# A helical minibinder against a cupin protein

A histidine on a strand marks this site on the target, a cupin domain-containing protein from Alphaproteobacteria. The wider surface mixes strands and loops, with isoleucines, threonines, prolines and an arginine. The binder was a helical protein of 81 residues.

Target sequence: MSAHFRATAAIVFALSASAAVAQDKGYPLKTLLSARQSVVGEPLKYPATGDARVTAAIITLAPGASTIEHEHGVPLFAYMLDGELTVDYGARGKRVYKKGDAFMEAMAVPHAGTNTGNVPVRILAVYMGADGAKNTIPTGQ

Starting binder: DDDDSLDFDDDMSIEEQIDRLRRITKRMMKKYKSPKHQEILESALDQLDELEDWAEKNDDEETSEEQIMNIKGSLQTVRNS

Here is the predicted structure of the unmutated complex.
């Protein structure tokens, strides 16, 4: 049992490692985000009425530039393509997002983004909206 | 002069907003000469060109509203600095 079983176990372990390598080379999947809440803890809900209307855009901010303060009426997936974005969530504080970060942006919590880096910020924004729902709602302006 | 105001009337078309913002941006480029300000203002002009191209090809004013707000934010950053 002892010596023969250990040799057999080593062979099985080697085959398992080979299978794992093959999976990584097929159709690799890297999960960027799987979330039930926004970055500020709001429950995510798709619009209940209206035909679905997805909007995908690239947002660009020069170094030092800020957005106006705003809210979103629909879930917003954001993925940092380049640069450093600092978002001010008011009483909920500030968060810094960098290249490769994915997040579900605040919805009913007013926020403003500033490029706090020295290169352009570029953001892939995907609004998971519907007819009759507002993607972006200005506040304080 | 209200032509420099970023507070647009609710019924202003996207084409009118783009034209207004382009004029405001160009006037600001004459006033705010630092390299940092010029970079922000040049980026705003580029974004206005891209938005104009988008608006000519698409009848989707809500998508344009986000871009307009981002451009206004950039101009306010220059004015407030």
């Amino acid at each position: 049992m002892s010596a023969h079983f250990r040799a057999t176990a080593a062979i099985v372990f080697a085959l398992s490692a080979s299978a794992a390598v093959a999976q990584d080379k097929g159709y690799p999947l890297k999960t960027l985000l799987s979330a039930r809440q926004s970055v500020v803890g709001e429950p995510l809900k798709y619009p209940a009425t209206g035909d679905a209307r997805v909007t995908a855009a690239i947002i660009t901010l020069a170094p030092g530039a800020s957005t106006i303060e705003h809210e979103h009426g629909v879930p917003l997936f954001a993925y940092m393509l380049d640069g450093e974005l600092t978002v001010d969530y008011g009483a909920r504080g500030k968060r810094v997002y960098k290249k490769g970060d994915a997040f579900m942006e605040a919805m009913a919590v007013p926020h403003a983004g500033t490029n706090t880096g020295n290169v352009p910020v570029r953001i892939l924004a995907v609004y998971m909206g519907a007819d009759g729902a507002k993607n972006t709602i200005p506040t304080g302006q | 002069d209200d032509d420099d105001s970023l507070d647009f009337d609710d019924d202003m078309s996207i084409e009118e907003q783009i034209d207004r913002l382009r004029r405001i941006t160009k006037r600001m480029m004459k006033k705010y000469k630092s390299p940092k300000h010029q970079e922000i203002l040049e980026s705003a002009l580029d974004q206005l060109d891209e938005l104009e191209d988008w608006a000519e090809k698409n009848d989707d004013e809500e998508t344009s509203e986000e871009q307009i707000m981002n451009i206004k934010g950039s101009l306010q950053t220059v004015r407030n600095s």

All structures and outcomes here, including binding, were predicted by computer rather than measured.

Initially, the binder's helix 3 made most of the contacts. Its Glu66 hydrogen-bonded to target Tyr127 and Thr136, its Met69 lay against target Ile68, Thr136 and Pro138, and its Thr77 rested on target Ala65. Binder Asp60 and Glu62 formed salt bridges with target Arg53. Each mutant was made from, and compared with, the working design, meaning the best one so far. Substitutions always refer to the binder.

## 1. Glu66Asp + Gln76Arg

This pair was computed to be unfavorable, and the mutant could not be placed reliably on the target. Both helix 3 residues had made hydrogen bonds, Glu66 to target Tyr127 and Thr136, and Gln76 to target Gln141. Aspartate has less reach, while arginine adds length and charge, so either could have disturbed them. The starting design stayed.

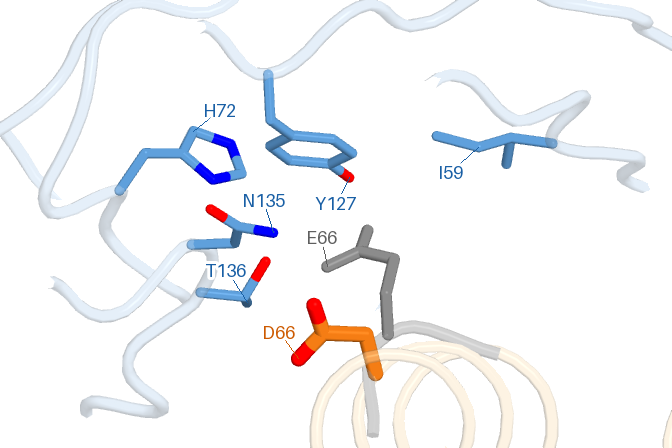
Glu66Asp near target Tyr127, Asn135 and Thr136, with the old side chain gray, the new one orange and target residues blue. These views use one predicted model apiece and draw its polar contacts as dashes; the discussion ignores those that don't recur across predictions.

## 2. Glu39Asp + Ser43Gly + Glu66Ile

Predicted affinity was lower, with no dependable binding geometry. On helix 2, Glu39 had leaned on target Pro63 and Ser43 had grazed target Ala62. Isoleucine cannot reproduce the side-chain hydrogen bonds of binder Glu66, and glycine tends to loosen helices. Either might have mattered, but the causes could not be separated, and the mutant was dropped.

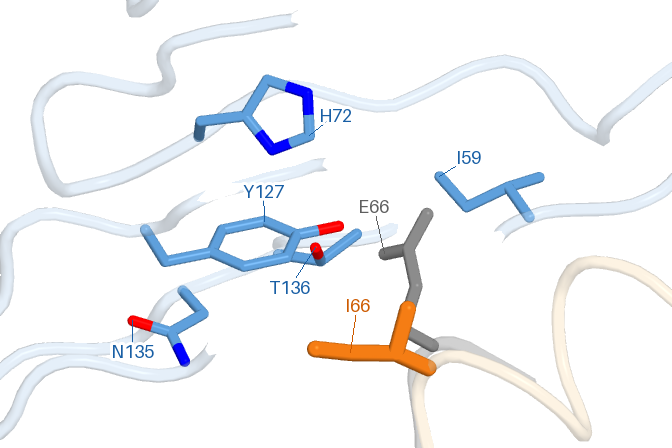
Glu66Ile beside target Ile59, Tyr127 and Thr136.

## 3. Glu66Asp + Met69Phe

The modelled interface improved greatly. Phe69 kept the methionine's contacts with target Ile68, Thr136 and Pro138 and also reached target His70, while binder Ile40 settled against target Ala65. Asp66 gave up the glutamate's hydrogen bonds and only brushed target Asn135 and Thr136.

A broad, rigid ring plausibly covered this patch better than a flexible methionine, although the two substitutions shared the result. Both entered the working design.

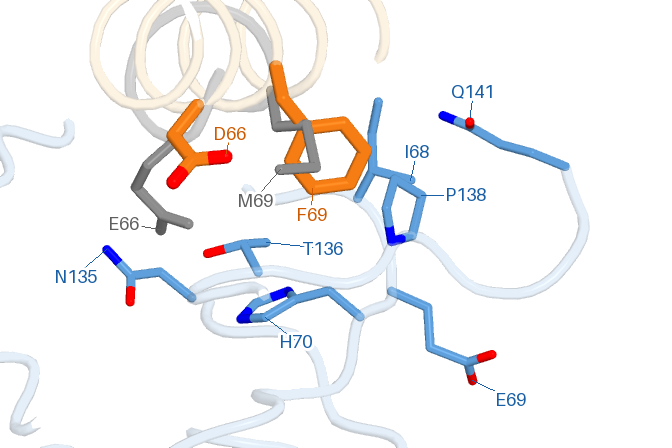
Met69Phe and Glu66Asp with target Ile68, His70, Asn135, Thr136 and Pro138.

## 4. Glu62Gln + Phe69Leu + Lys72Val

These helix 3 substitutions lowered predicted affinity. Leu69 still met target Ile68, Thr136 and Pro138 but missed His70. Gln62 lay against target Asn135, having lost the glutamate's bond to that backbone and its salt bridge to target Arg53. Val72, like the lysine, hardly met target Ile68. Binder Gln47 also lost a hydrogen bond to the target's Thr60 backbone. Losing the ring was one plausible cause among several, and nothing was kept.

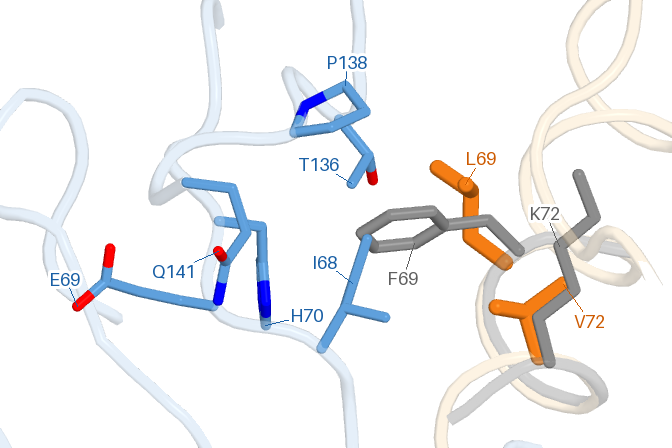
Phe69Leu and Lys72Val near target Ile68, His70, Thr136 and Pro138.

## 5. Ile18Val + Ile68Val + Asn70Ile

The combination was computed to be favorable. On helix 3, Asn70 had made only marginal contact with target Ile59, whereas Ile70 packed against it. Binder Asp66 gained a hydrogen bond to target Asn135. Binder positions 18, on helix 1, and 68, on helix 3, had no persistent target contact before or after.

Pairing two nonpolar side chains was the likeliest explanation, though Ile70 was not tested alone. All three substitutions were carried forward.

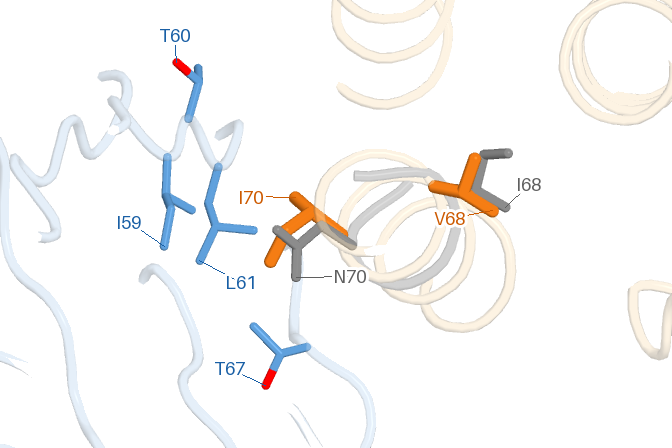
Asn70Ile and Ile68Val with target Ile59, Thr60, Leu61 and Thr67.

## 6. Ser43Tyr + Leu48Val

With these helix 2 substitutions, the modelled interface deteriorated. Where serine had skimmed target Thr60 and Ala62, tyrosine pressed on them and on Pro120. Binder position 48 remained out of steady contact. Binder Glu65 gained a salt bridge with target Lys134, and binder Asp66 a hydrogen bond to target Thr136. The added contacts did not explain the decline, and the mutant was set aside.

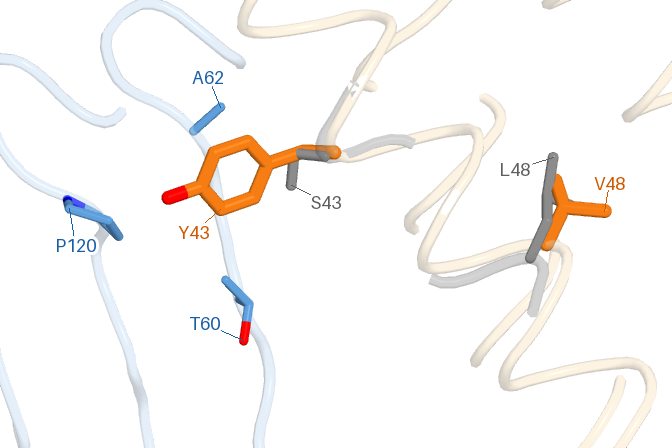
Ser43Tyr and Leu48Val, shown with target Thr60, Ala62 and Pro120.

## 7. Ser43Tyr

Alone, the tyrosine was also computed to be unfavorable, so the decline did not require Leu48Val. The ring again lay on target Thr60 and Ala62, and binder Asp66 lost its hydrogen bond to target Asn135. A bulky residue here may have shifted how the helices sat on the target. Ser43 stayed.

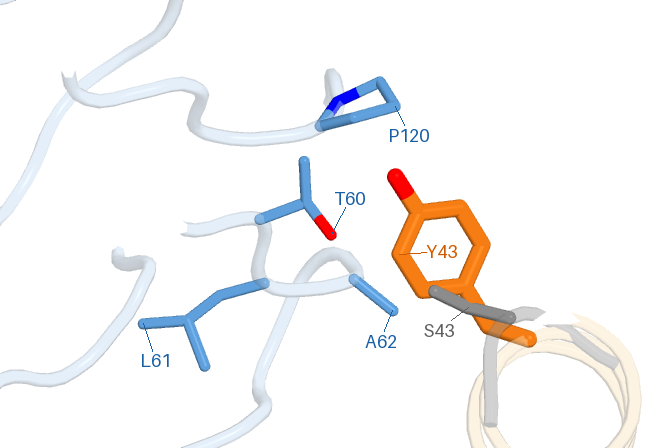
Ser43Tyr beside target Thr60, Leu61, Ala62 and Pro120.

## 8. Glu62Met

Predicted affinity was essentially unchanged. Glutamate had provided a salt bridge to target Arg53 and a hydrogen bond to the target's Asn135 backbone. Methionine merely brushed those residues and Ala133, while binder Asp66 gained a bond to target Thr136. Exposed polar interactions compete with water, which may explain why losing these cost so little. The working design kept Glu62.

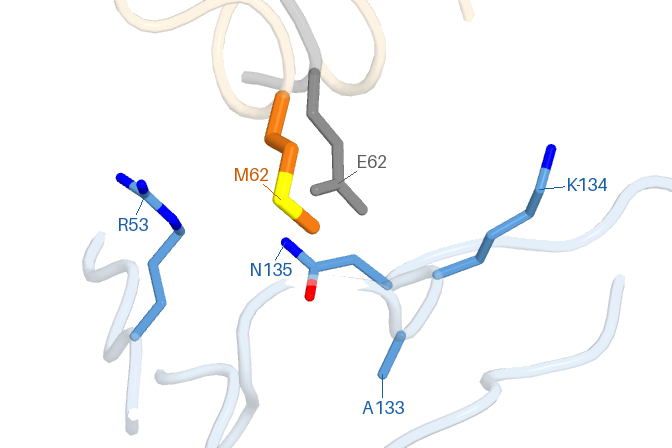
Glu62Met among target Arg53, Ala133, Lys134 and Asn135.

## 9. Trp54Phe

This substitution raised predicted affinity. Neither ring at this helix 2 position had lasting contact with the target. Elsewhere, binder Glu62 came to lie against target Asn135, and binder Asp66 lost its hydrogen bond to that residue. The contacts offered no clear explanation, though the smaller ring may have adjusted the binder's own packing. Phe54 joined the working design.

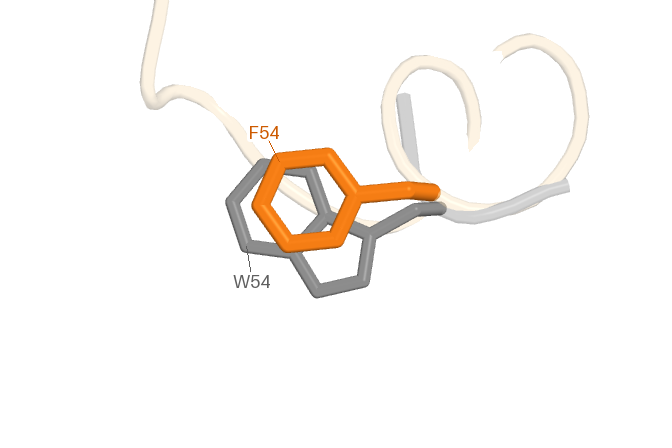
Trp54Phe, with no target residue near enough to be drawn.

## 10. Phe69Val

The modelled interface deteriorated sharply. Valine still touched target Ile68, His70, Thr136 and Pro138, and its backbone formed a hydrogen bond with that of target Ile68. Binder Asp66 even gained hydrogen bonds to target Tyr127 and Thr136.

Touching the same neighbors need not mean covering them equally well. Valine offers much less surface than phenylalanine and is less suited to helices, and either could account for the loss. This single substitution showed how much the prediction depended on Phe69, which was retained.

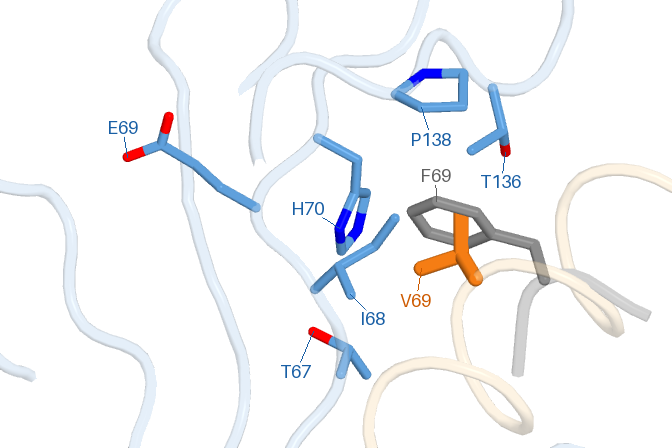
Phe69Val facing target Ile68, His70, Thr136 and Pro138.

## 11. Glu39Phe + Phe69Val

Predicted affinity was far lower, and no trustworthy arrangement of the complex emerged. The mutant replaced both the glutamate lying on target Pro63 and the ring beside target His70. Val69 alone had already been costly, so the effect of Phe39 was uncertain, but it offered no rescue. Neither was kept.

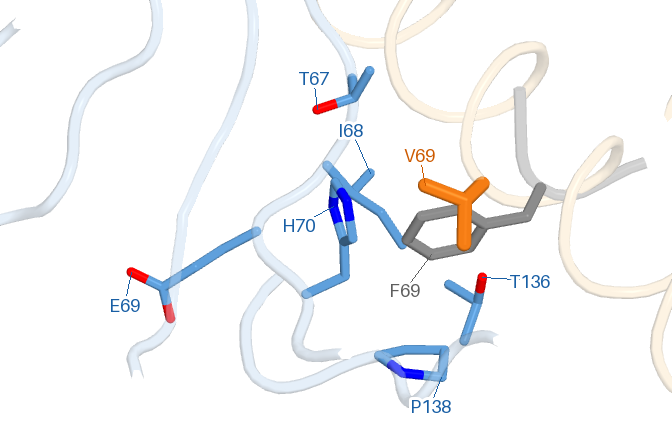
Phe69Val from the double mutant, near target Ile68, His70, Thr136 and Pro138.

## 12. Glu62Ser + Ile70Phe

Together these were computed to be unfavorable. The short Ser62 lost the glutamate's hydrogen bond and packing at target Asn135. Phe70 kept contact with target Ile59 and extended to Thr67, and binder Asp66 bonded to target Thr136. Since binder position 62 had tolerated methionine, a poorly fitting ring at 70 was a reasonable suspect, but serine could also have been responsible. The working design stood.

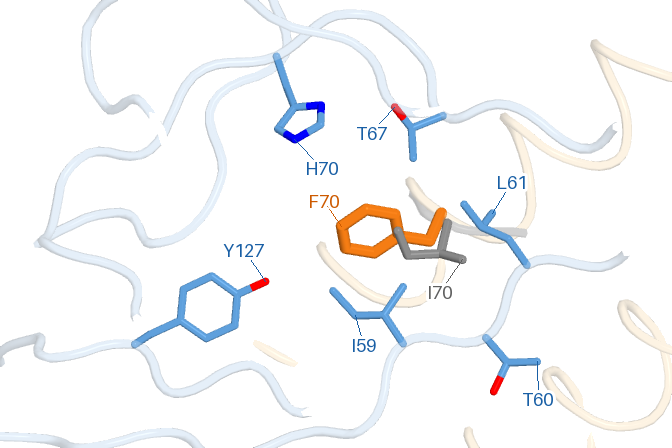
Ile70Phe near target Ile59, Thr67, His70 and Tyr127.

## 13. Gln47Gly + Ser74Gln

The modelled interface deteriorated with this pair. Glycine removed the helix 2 side chain that had hydrogen-bonded to the target's Thr60 backbone. On helix 3, Ser74 had lightly touched target Leu61, Ala65 and Ser66, and glutamine added only faint contacts with Thr60 and Ala62. The lost bond, a more flexible helix or crowding could each have contributed. Both substitutions were discarded.

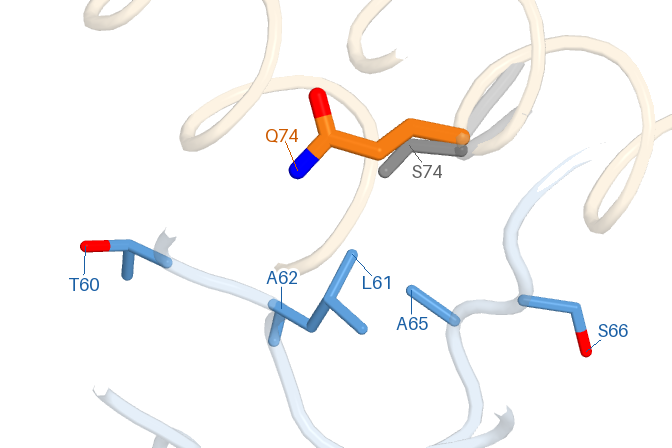
Ser74Gln alongside target Thr60, Leu61, Ala62, Ala65 and Ser66.

## 14. Glu62Asp

Shortening this acid was computed to be about neutral. Glutamate had been bonding to and packing against target Asn135, whereas aspartate formed a salt bridge with target Arg53. As with methionine, the position appeared to accept a different set of contacts at little cost. Glu62 remained.

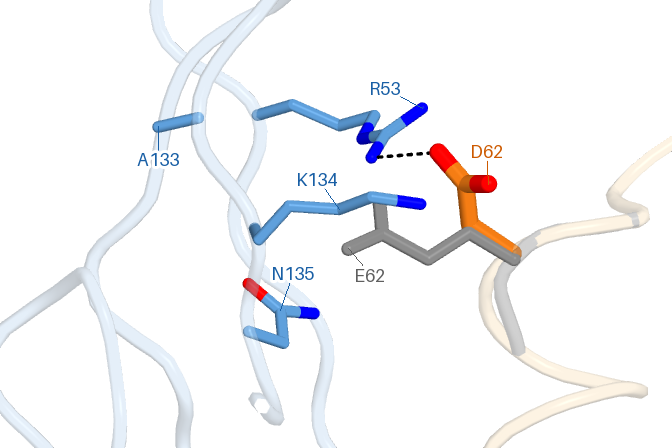
Glu62Asp with target Arg53, Lys134 and Asn135.

## 15. Gly73Arg

Predicted affinity fell steeply, and the mutant had no reliable docked position. Gly73, on helix 3, had sat lightly against target Ser66, Thr67 and Ile68. Glycine's sparse contacts can hide a tight fit, because having no side chain lets a helix approach closely. Arginine probably found no room there, and glycine was kept.

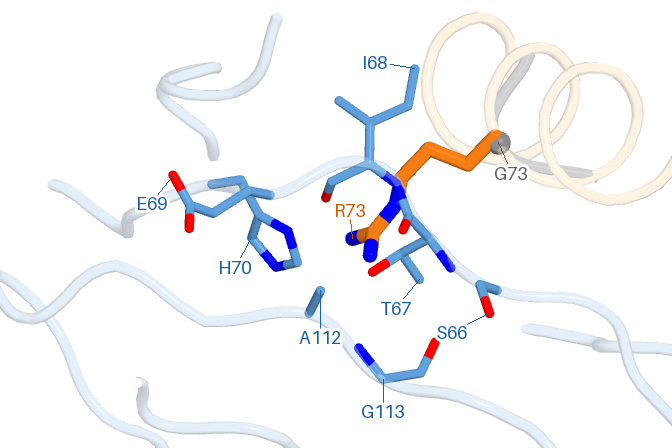
Gly73Arg laid onto the earlier design's pose, near target Ser66, Thr67 and Ile68.

## 16. Glu39Gln + Ser43Arg + Glu62Asp

This set was computed to be strongly unfavorable. Gln39 preserved the contact with target Pro63. Arg43 went beyond the serine's light touch, packing on target Thr60 and Ala62 and hydrogen-bonding to Thr60. Asp62 traded target Asn135 for salt bridges with target Arg53 and Lys134, and binder Asp66 bonded to target Thr136.

These contacts did not explain the loss. Asp62 alone had been neutral, which pointed toward helix 2, and the earlier tyrosine result made bulk at binder position 43 a plausible but unproven cause. The mutant was dropped.

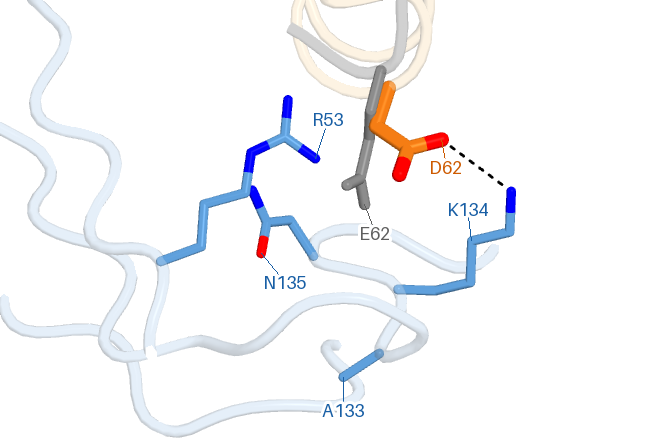
Glu62Asp from the triple mutant, beside target Arg53, Lys134 and Asn135.

## The resulting design

Mutant 9 was the best overall, carrying Ile18Val + Trp54Phe + Glu66Asp + Ile68Val + Met69Phe + Asn70Ile. Its predicted affinity was far higher than that of the starting design, and its interface was modelled with confidence.

Final binder: DDDDSLDFDDDMSIEEQVDRLRRITKRMMKKYKSPKHQEILESALDQLDELEDFAEKNDDEETSEDQVFIIKGSLQTVRNS

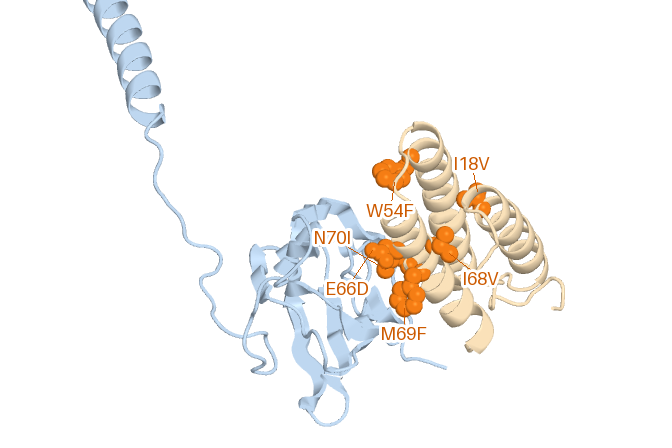
The whole final complex, with the target pale blue, the binder pale orange and side chains that differ from the start as orange spheres.

## What this target wants from a binder

The predictions favored a close-lying helix 3 with phenylalanine at binder position 69, covering target Ile68, His70, Thr136 and Pro138. They also favored keeping glycine at 73. Isoleucine at binder position 70, against target Ile59, and phenylalanine at 54, away from the interface, belonged to improved designs, although only the latter was tested alone.

Around this core, binder Glu39 lay on target Pro63, and binder Ile40 on target Ala62 and Ala65. Binder Gln47 and Thr77 bonded to the target backbone at Thr60 and Ser66, respectively, and binder Asp60 paired with target Arg53. None was varied alone, so their individual worth remained unknown. Binder position 62 accepted glutamate, aspartate or methionine, and the hydrogen bonds of Asp66 came and went without tracking the outcome.

The predictions argued against smaller aliphatic residues at binder position 69, arginine at 73 and bulky replacements for Ser43. They favored a well-fitted nonpolar core, and extra polar contacts at its edges did not make up for losing it.